Client: The target is a KANL3/Tex30 alpha/beta hydrolase-like domain-containing protein from an unclassified Synechococcus.

Target sequence: MPVLQEAFRQQARLEQTEHPDRPLFIGGKSMGGRAASLLADELTASDGVRGCLCLGYPFHPPGKPLQLRTEHLSALQTSTLILQGERDTFGRREEVETYSLSPQVQLRWIPSGDHSFKPTRSSGLSEAENWATAVALSDQFLRQLLSG

Starting minibinder: MKILFFFNSDDNNNDGFPLLFDLLDSVERIIKKVKKLKDKIKKKGGSMEFKITEDGKTYRVRAFKDDGMTLIIVQTENGTVFIDMDDDDDDDD

Folding the sequences together gives this model.
Amino acid sequence: MPVLQEAFRQQARLEQTEHPDRPLFIGGKSMGGRAASLLADELTASDGVRGCLCLGYPFHPPGKPLQLRTEHLSALQTSTLILQGERDTFGRREEVETYSLSPQVQLRWIPSGDHSFKPTRSSGLSEAENWATAVALSDQFLRQLLSG
Amino acid sequence: MKILFFFNSDDNNNDGFPLLFDLLDSVERIIKKVKKLKDKIKKKGGSMEFKITEDGKTYRVRAFKDDGMTLIIVQTENGTVFIDMDDDDDDDD
């Protein structure tokens, strides 16, 4: 949506202006993560965005695996972490591992997780454990970018 | 529904993404509160600002409603979350 994209651009400018000494990161959940990733290279150039975090990237609509939303990801220059549940119907592990993505895109898997990172009962994992994993992986990504 | 965020990190108090994930969890409850107010407010265009307290934390929330589009902006010290609430299943395609 053009209105949402413009609001997001204006906020990036505001964040950079108000906190110029703080590293700026963008991201989103599901389609919000896709929207952030579509703007990431622009906002890196214009406002110094250091990285992008996608929580459950919607690689394709469920049941439509050939309608890929990956074209921009293959050329993405902004350091990006995608956290994806292994059983996510928007992009399961076995499907997504066949894709050609930019070297700047890190793909990390939430074990047994669906689109909300909820694991199967048989996995022995809890939803809380999977979210703790997501937090730890995000923190590692952030710290790597801050140390570089 | 699309959720986007900006997040900045303070090197001295590196609370990082754990704070973001706590905020995202609170945003689900904030969304529920905003949805309950949507019909009561019944305003035409423009913006609204209010505060929501959740688990002892206070969040500054702005809502923009314009011709079937509702955009919620939740501001905190370390980040801002954008929530596009307009939709239904069509926007997830």

Consultant: All structures and binding outcomes here are computed predictions, not measurements.

Client: What is the expected outcome of F21I+Q75D+D92N? Binder F21 rests on target L55, W131, A134, V135 and S138, D92 grazes target M31 and F90, and Q75 has no steady partner.

Consultant: Diminished binding is predicted. I21 keeps only target V135, and D75 and N92 hold nothing steadily. Losing the broad ring with nothing to compensate may be the cost, though no mutation is isolated.

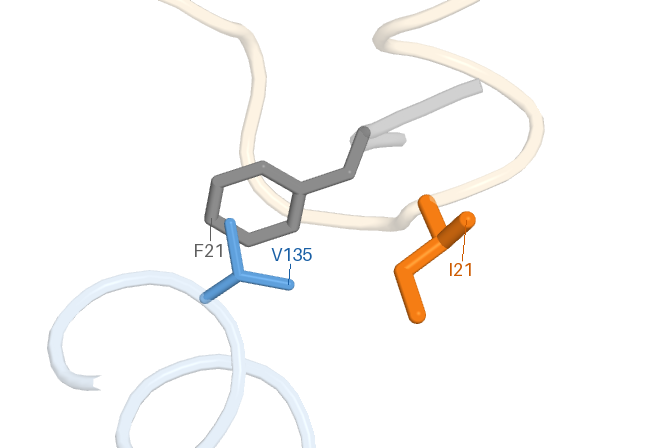
F21I near target V135, with the old binder overlaid on the new pose, old side chain gray, new orange and target blue. The close-ups each come from a single predicted structure, whose polar contacts are dashed; a bond that most other predictions lack is treated as absent in the text.

Client: Can F82Y+D91N out-bind the starting design? Binder F82 lies against target L4, A7, F8 and Q11, while D91 brushes target M31.

Consultant: No, it is predicted to fall far short. No reliable pose emerges, so the cause is uncertain, but a hydroxyl may be unwelcome on that largely nonpolar patch.

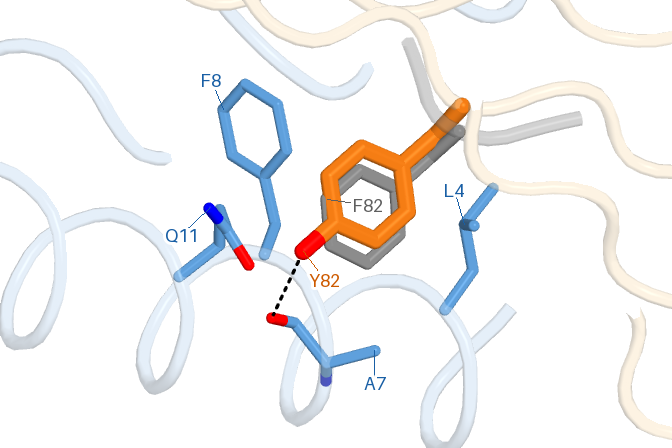
F82Y with target L4, A7, F8 and Q11.

Client: Following I3T+L71M, how does binding compare? Binder I3 touches target K29 and pairs with its backbone, and L71 skims target L4 and A7.

Consultant: It is modelled as worse than the start. T3 keeps the backbone hydrogen bond but loses the packing, and binder N8 loses its bond to target R22. M71 does reach target L4. Threonine may offer too little nonpolar surface to the lysine's long chain.

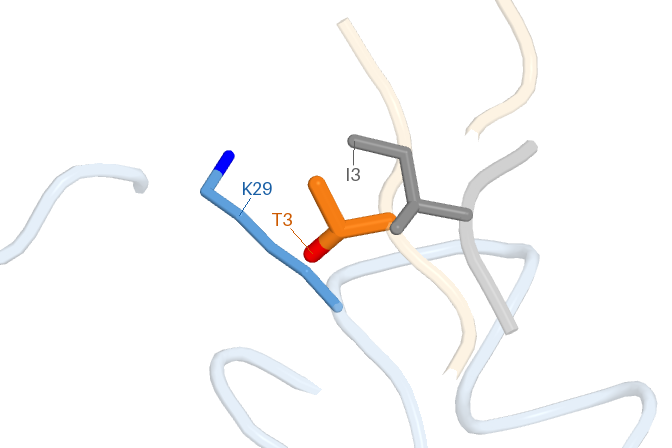
I3T beside target K29.

Client: What is expected of L4W+L71Y? Binder L4 nestles among target L4, F8, G32, A35 and A36, and L71 only just reaches target L4 and A7.

Consultant: Greatly diminished binding is expected, with no trustworthy pose. Tryptophan plausibly overfills the space that leucine occupies, although the tyrosine could also contribute.

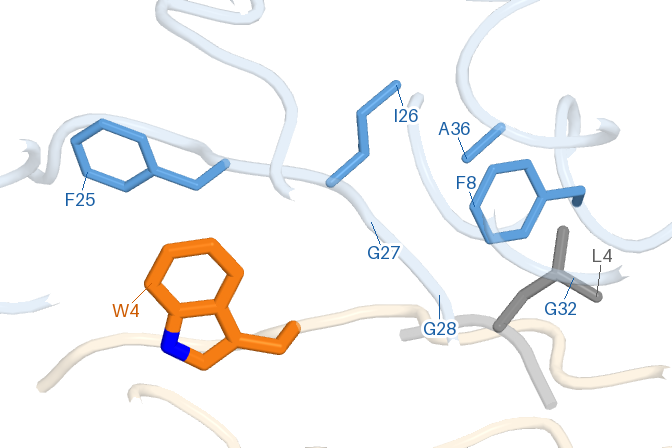
L4W overlaid on the earlier pose, among target residues including F8, G32 and A36.

Client: Can S9A+D93N beat the starting design? Binder S9 makes a backbone hydrogen bond with target P23, and D93 grazes target M31.

Consultant: Yes, it is predicted to, and it becomes the current lead. A9 keeps that bond and settles against target P23, F25, L142 and L146, while N93 has no steady partner. A methyl group likely suits this greasy corner better than a hydroxyl, even though binder N8 loses its bonds to target E15 and R22.

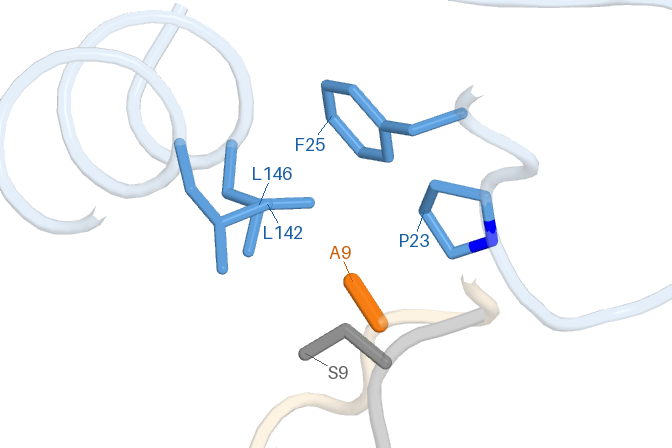
S9A with target P23, F25, L142 and L146.

Client: How does N13S+T80R compare with the current lead? Binder T80 hydrogen-bonds to target E15, and N13 has no steady contact.

Consultant: Its predicted binding is worse. R80 gains a salt bridge to target E15 and touches Q11, while S13 stays free. Binder P18 and F21 lose target V135 and A134, respectively, but the contacts give no clear explanation.

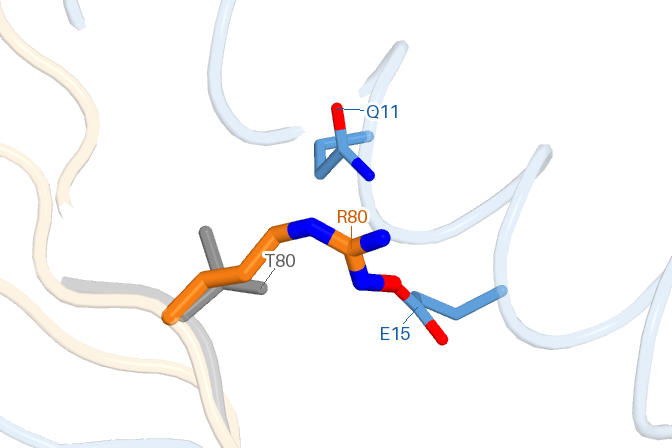
T80R with target Q11 and E15.

Client: What is the outlook for K2S+A9L+F21L? Binder K2 lies on target M1, L4 and M31, A9 fills its corner, and F21 spans target L53, L55, W131, A134, V135 and S138.

Consultant: It is predicted to bind much more weakly. S2 only skims target M31 and G32, L9 loses packing on target P23, and L21 retains just target V135. Each gives up contact, so the blame cannot be divided.

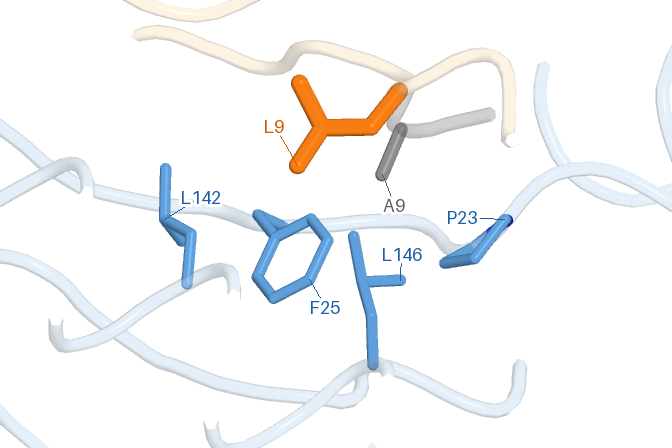
A9L with target P23, F25, L142 and L146.

Client: Can N8K+F21L+D25R out-bind the current lead? Binder N8 touches target R22, F21 covers the patch around target W131 and V135, and D25 has no steady partner.

Consultant: Yes, the model says it can, and all three mutations carry forward. K8 stretches along target E15, H19, R22 and L24, hydrogen-bonding to backbone there. R25 forms a salt bridge with target E127 and rests on W131, which binder D22 now hydrogen-bonds to. L21 holds only target W131 and V135, so the long basic side chains may more than repay the lost ring.

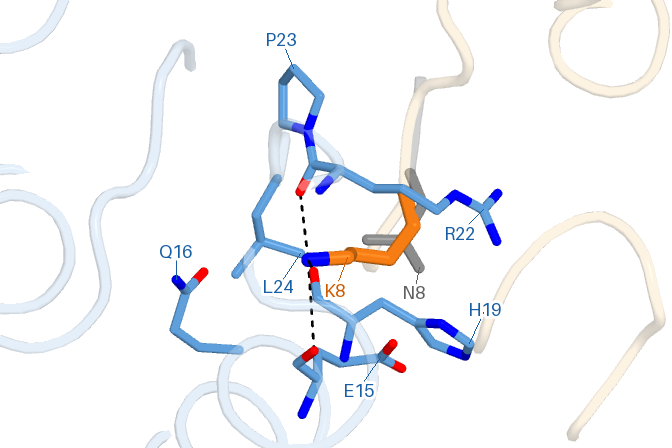
N8K with target E15, H19, R22 and L24.

Client: Following M69V+L71F, how does the binder compare? Its M69 touches target V3, and L71 makes glancing contact with target L4 and A7.

Consultant: It is predicted to bind better and becomes the current lead. V69 keeps target V3, F71 covers target V3, L4 and A7, and binder D67 also reaches V3. The ring probably covers this nonpolar helix face more fully, though valine may share the credit.

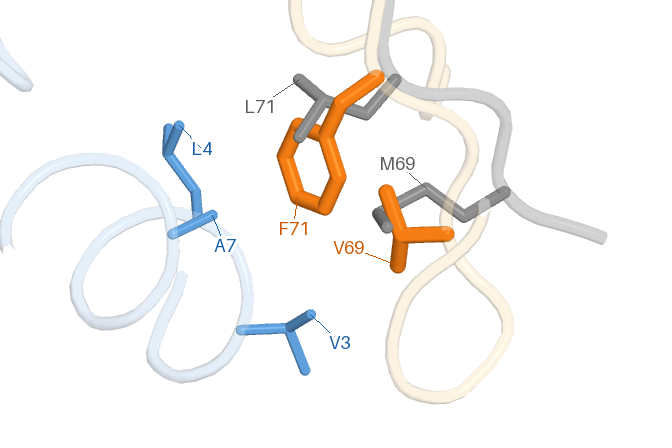
M69V+L71F with target V3, L4 and A7.

Client: What is expected of F6I+D92F? Binder F6 sits among target F8, Q11, A12, E15, L24 and I26, and D92 rests on target M31.

Consultant: The prediction is diminished binding. I6 no longer reaches target E15, and F92 leaves M31 to brush target P62, F90 and H115. Isoleucine may underfill the groove between the target's helix and strand.

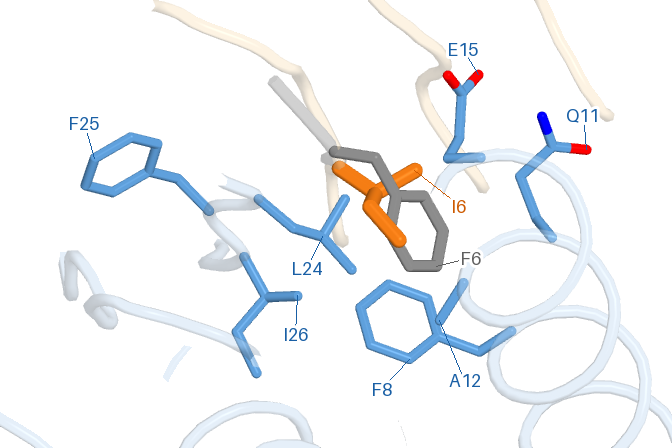
F6I with target F8, Q11, A12, E15, L24 and I26.

Client: Can D67L+D92F out-bind the current lead? Binder D67 touches target V3, and D92 touches target M31.

Consultant: No, it ties in the predictions, so the current lead stays. L67 keeps target V3, and F92 finds no steady partner. Binder K8 trades backbone bonds for salt bridges to target E15 and E18. D92F looks tolerable, which points to F6I as the previous variant's problem.

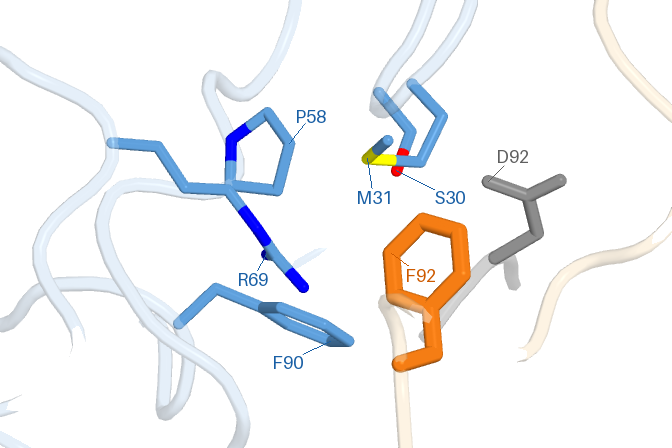
D92F near target S30, M31 and F90, with the old binder overlaid on the new pose.

Client: How does F5Y+D10Y+D84S compare? Binder F5 lies on target I26, G27, G28 and L53 and pairs with G27's backbone. D10 grazes target R22 and L146, and D84 touches target L4.

Consultant: It is modelled as far worse. Y5 keeps only packing on target G27, losing the backbone bond, while Y10 and S84 make marginal contacts. The hydroxyl may disturb the strand pairing, though it is not tested alone.

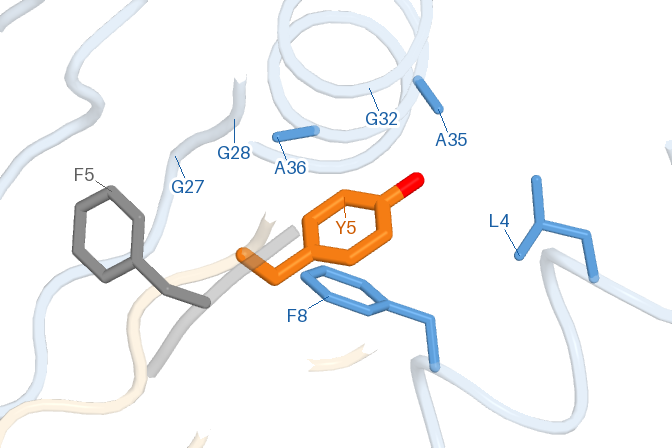
F5Y with target residues including F8, G27, G28 and G32.

Client: What is the expected outcome of A9L+D67L+D92F? Binder A9 touches target P23, F25 and L146 and bonds through its backbone to R22 and P23. D67 and D92 rest on target V3 and M31.

Consultant: Diminished binding is expected. L9 loses the bond to target R22 and the packing on P23, while L67 and F92 behave as before. Those two together tie, so A9L accounts for the drop, presumably because leucine is too bulky here.

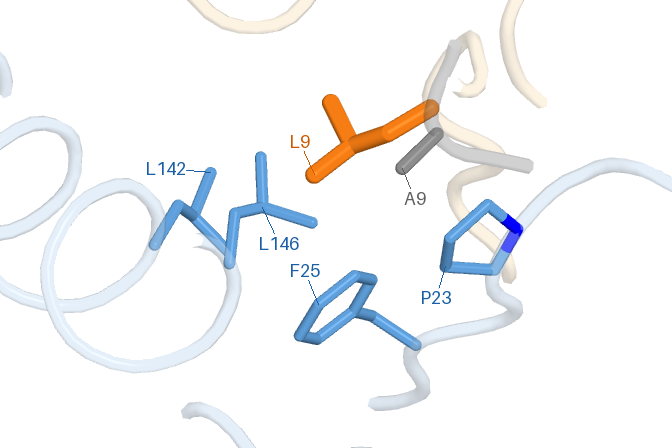
A9L with target P23, F25, L142 and L146.

Client: Can K2S+F7I beat the current lead? Binder K2 lies on target L4 and M31, while F7 pairs with target F25's backbone and touches L142.

Consultant: No, it is predicted to fall well short. I7 keeps those contacts, but S2 barely reaches the target. Both K2S variants fare very poorly, suggesting that lysine's long chain matters, although neither isolates it.

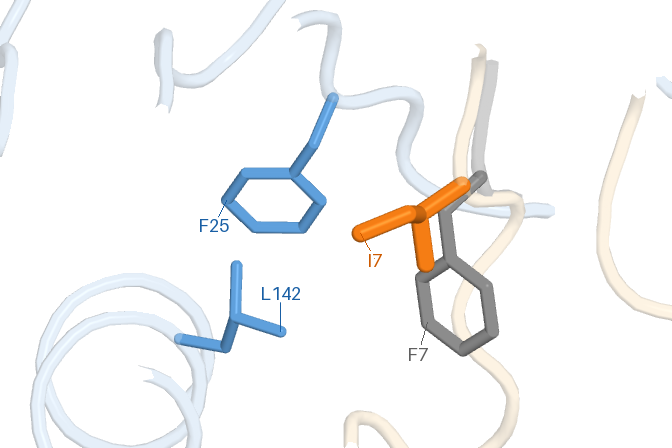
F7I with target F25 and L142.

Client: Following F6I+A9L, how does binding compare? Binder F6 fills the groove beside target L24 and I26, and A9 is anchored at target R22 and P23.

Consultant: It is computed to be worse. I6 retains only target F8, Q11 and A12. L9 touches target F25, L142 and L146 but loses its backbone bonds. Together they seem to loosen this end of the binder's strand.

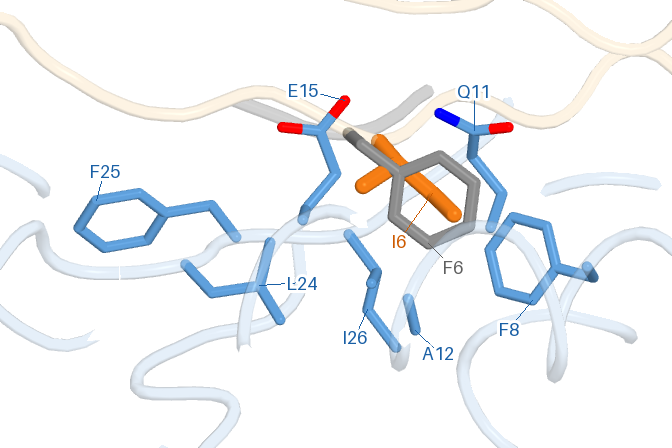
F6I with target F8, Q11, A12, E15, L24 and I26.

Client: What is expected of P18A+D67L? Binder P18 rests on target V135, and D67 on target V3.

Consultant: Predicted binding is about unchanged, so the current lead stays. A18 only grazes target V135, L67 keeps V3, and binder N78 gains a hydrogen bond to target R22. Neither mutated position appears decisive.

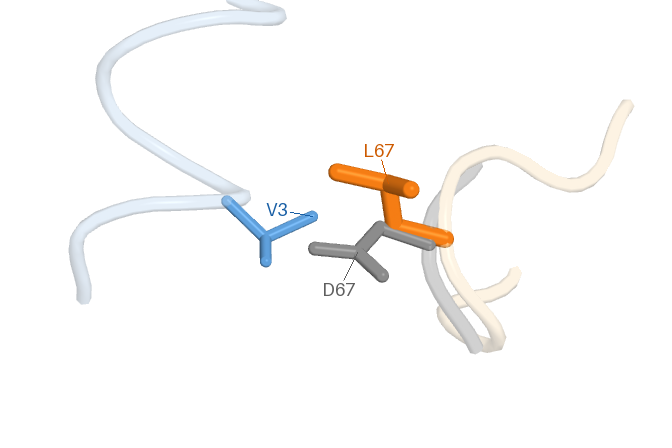
D67L beside target V3.

Client: Can A9V+F17R out-bind the current lead? Binder A9 sits by target R22, P23, F25 and L146, and F17 lies on target S138, D139 and L142.

Consultant: No, it is predicted to fall far short. Like leucine, V9 loses the bond to target R22 and the packing on P23. R17 abandons the ring's contacts, making only a backbone hydrogen bond with target R143. Binder P18 and L19 gain contacts at target D139, suggesting that the binder's helix shifts. Either mutation could be responsible.

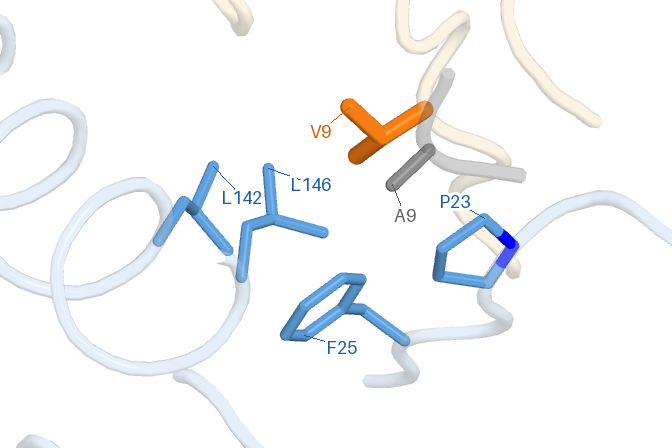
A9V with target P23, F25, L142 and L146.

Client: Which design is best overall?

Consultant: The one carrying N8K+S9A+F21L+D25R+M69V+L71F+D93N. It is predicted to bind far better than the start, with a confidently modelled interface.

Final sequence: MKILFFFKADDNNNDGFPLLLDLLRSVERIIKKVKKLKDKIKKKGGSMEFKITEDGKTYRVRAFKDDGVTFIIVQTENGTVFIDMDDDDDDDN

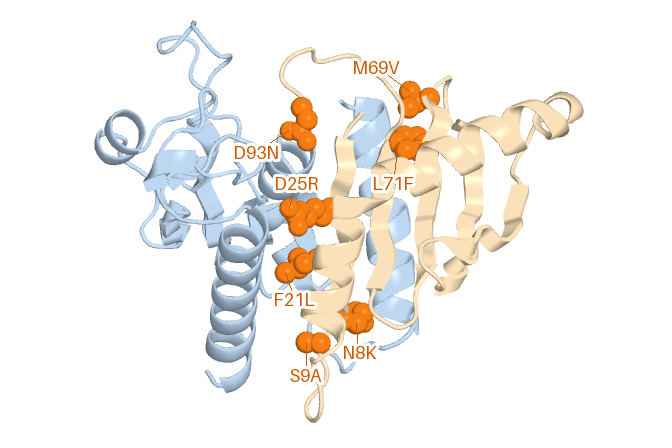
The final complex, target pale blue and binder pale orange, with side chains that differ from the start as orange spheres.

Client: What does this target want from a binder?

Consultant: The predictions favor a binder strand that pairs with the target's backbone from P23 to K29. Along it, they favor long K2, nonpolar I3 and L4, phenylalanines at 5 to 7, K8 reaching toward target backbone, and small, nonpolar A9. Binder F71 and F82 cover the target's first helix. On the binder's helix, F17 and L21 supply nonpolar packing, with R25 facing target E127 and W131. Binder positions 18, 67 and 92 seem more forgiving.

The predictions argue against enlarging binder positions 4 and 9, shrinking 2 and 6, adding hydroxyls at 5 and 82, or putting a charge at 17. Most of these warnings come from combined mutations, and the one against leucine at 9 is the firmest.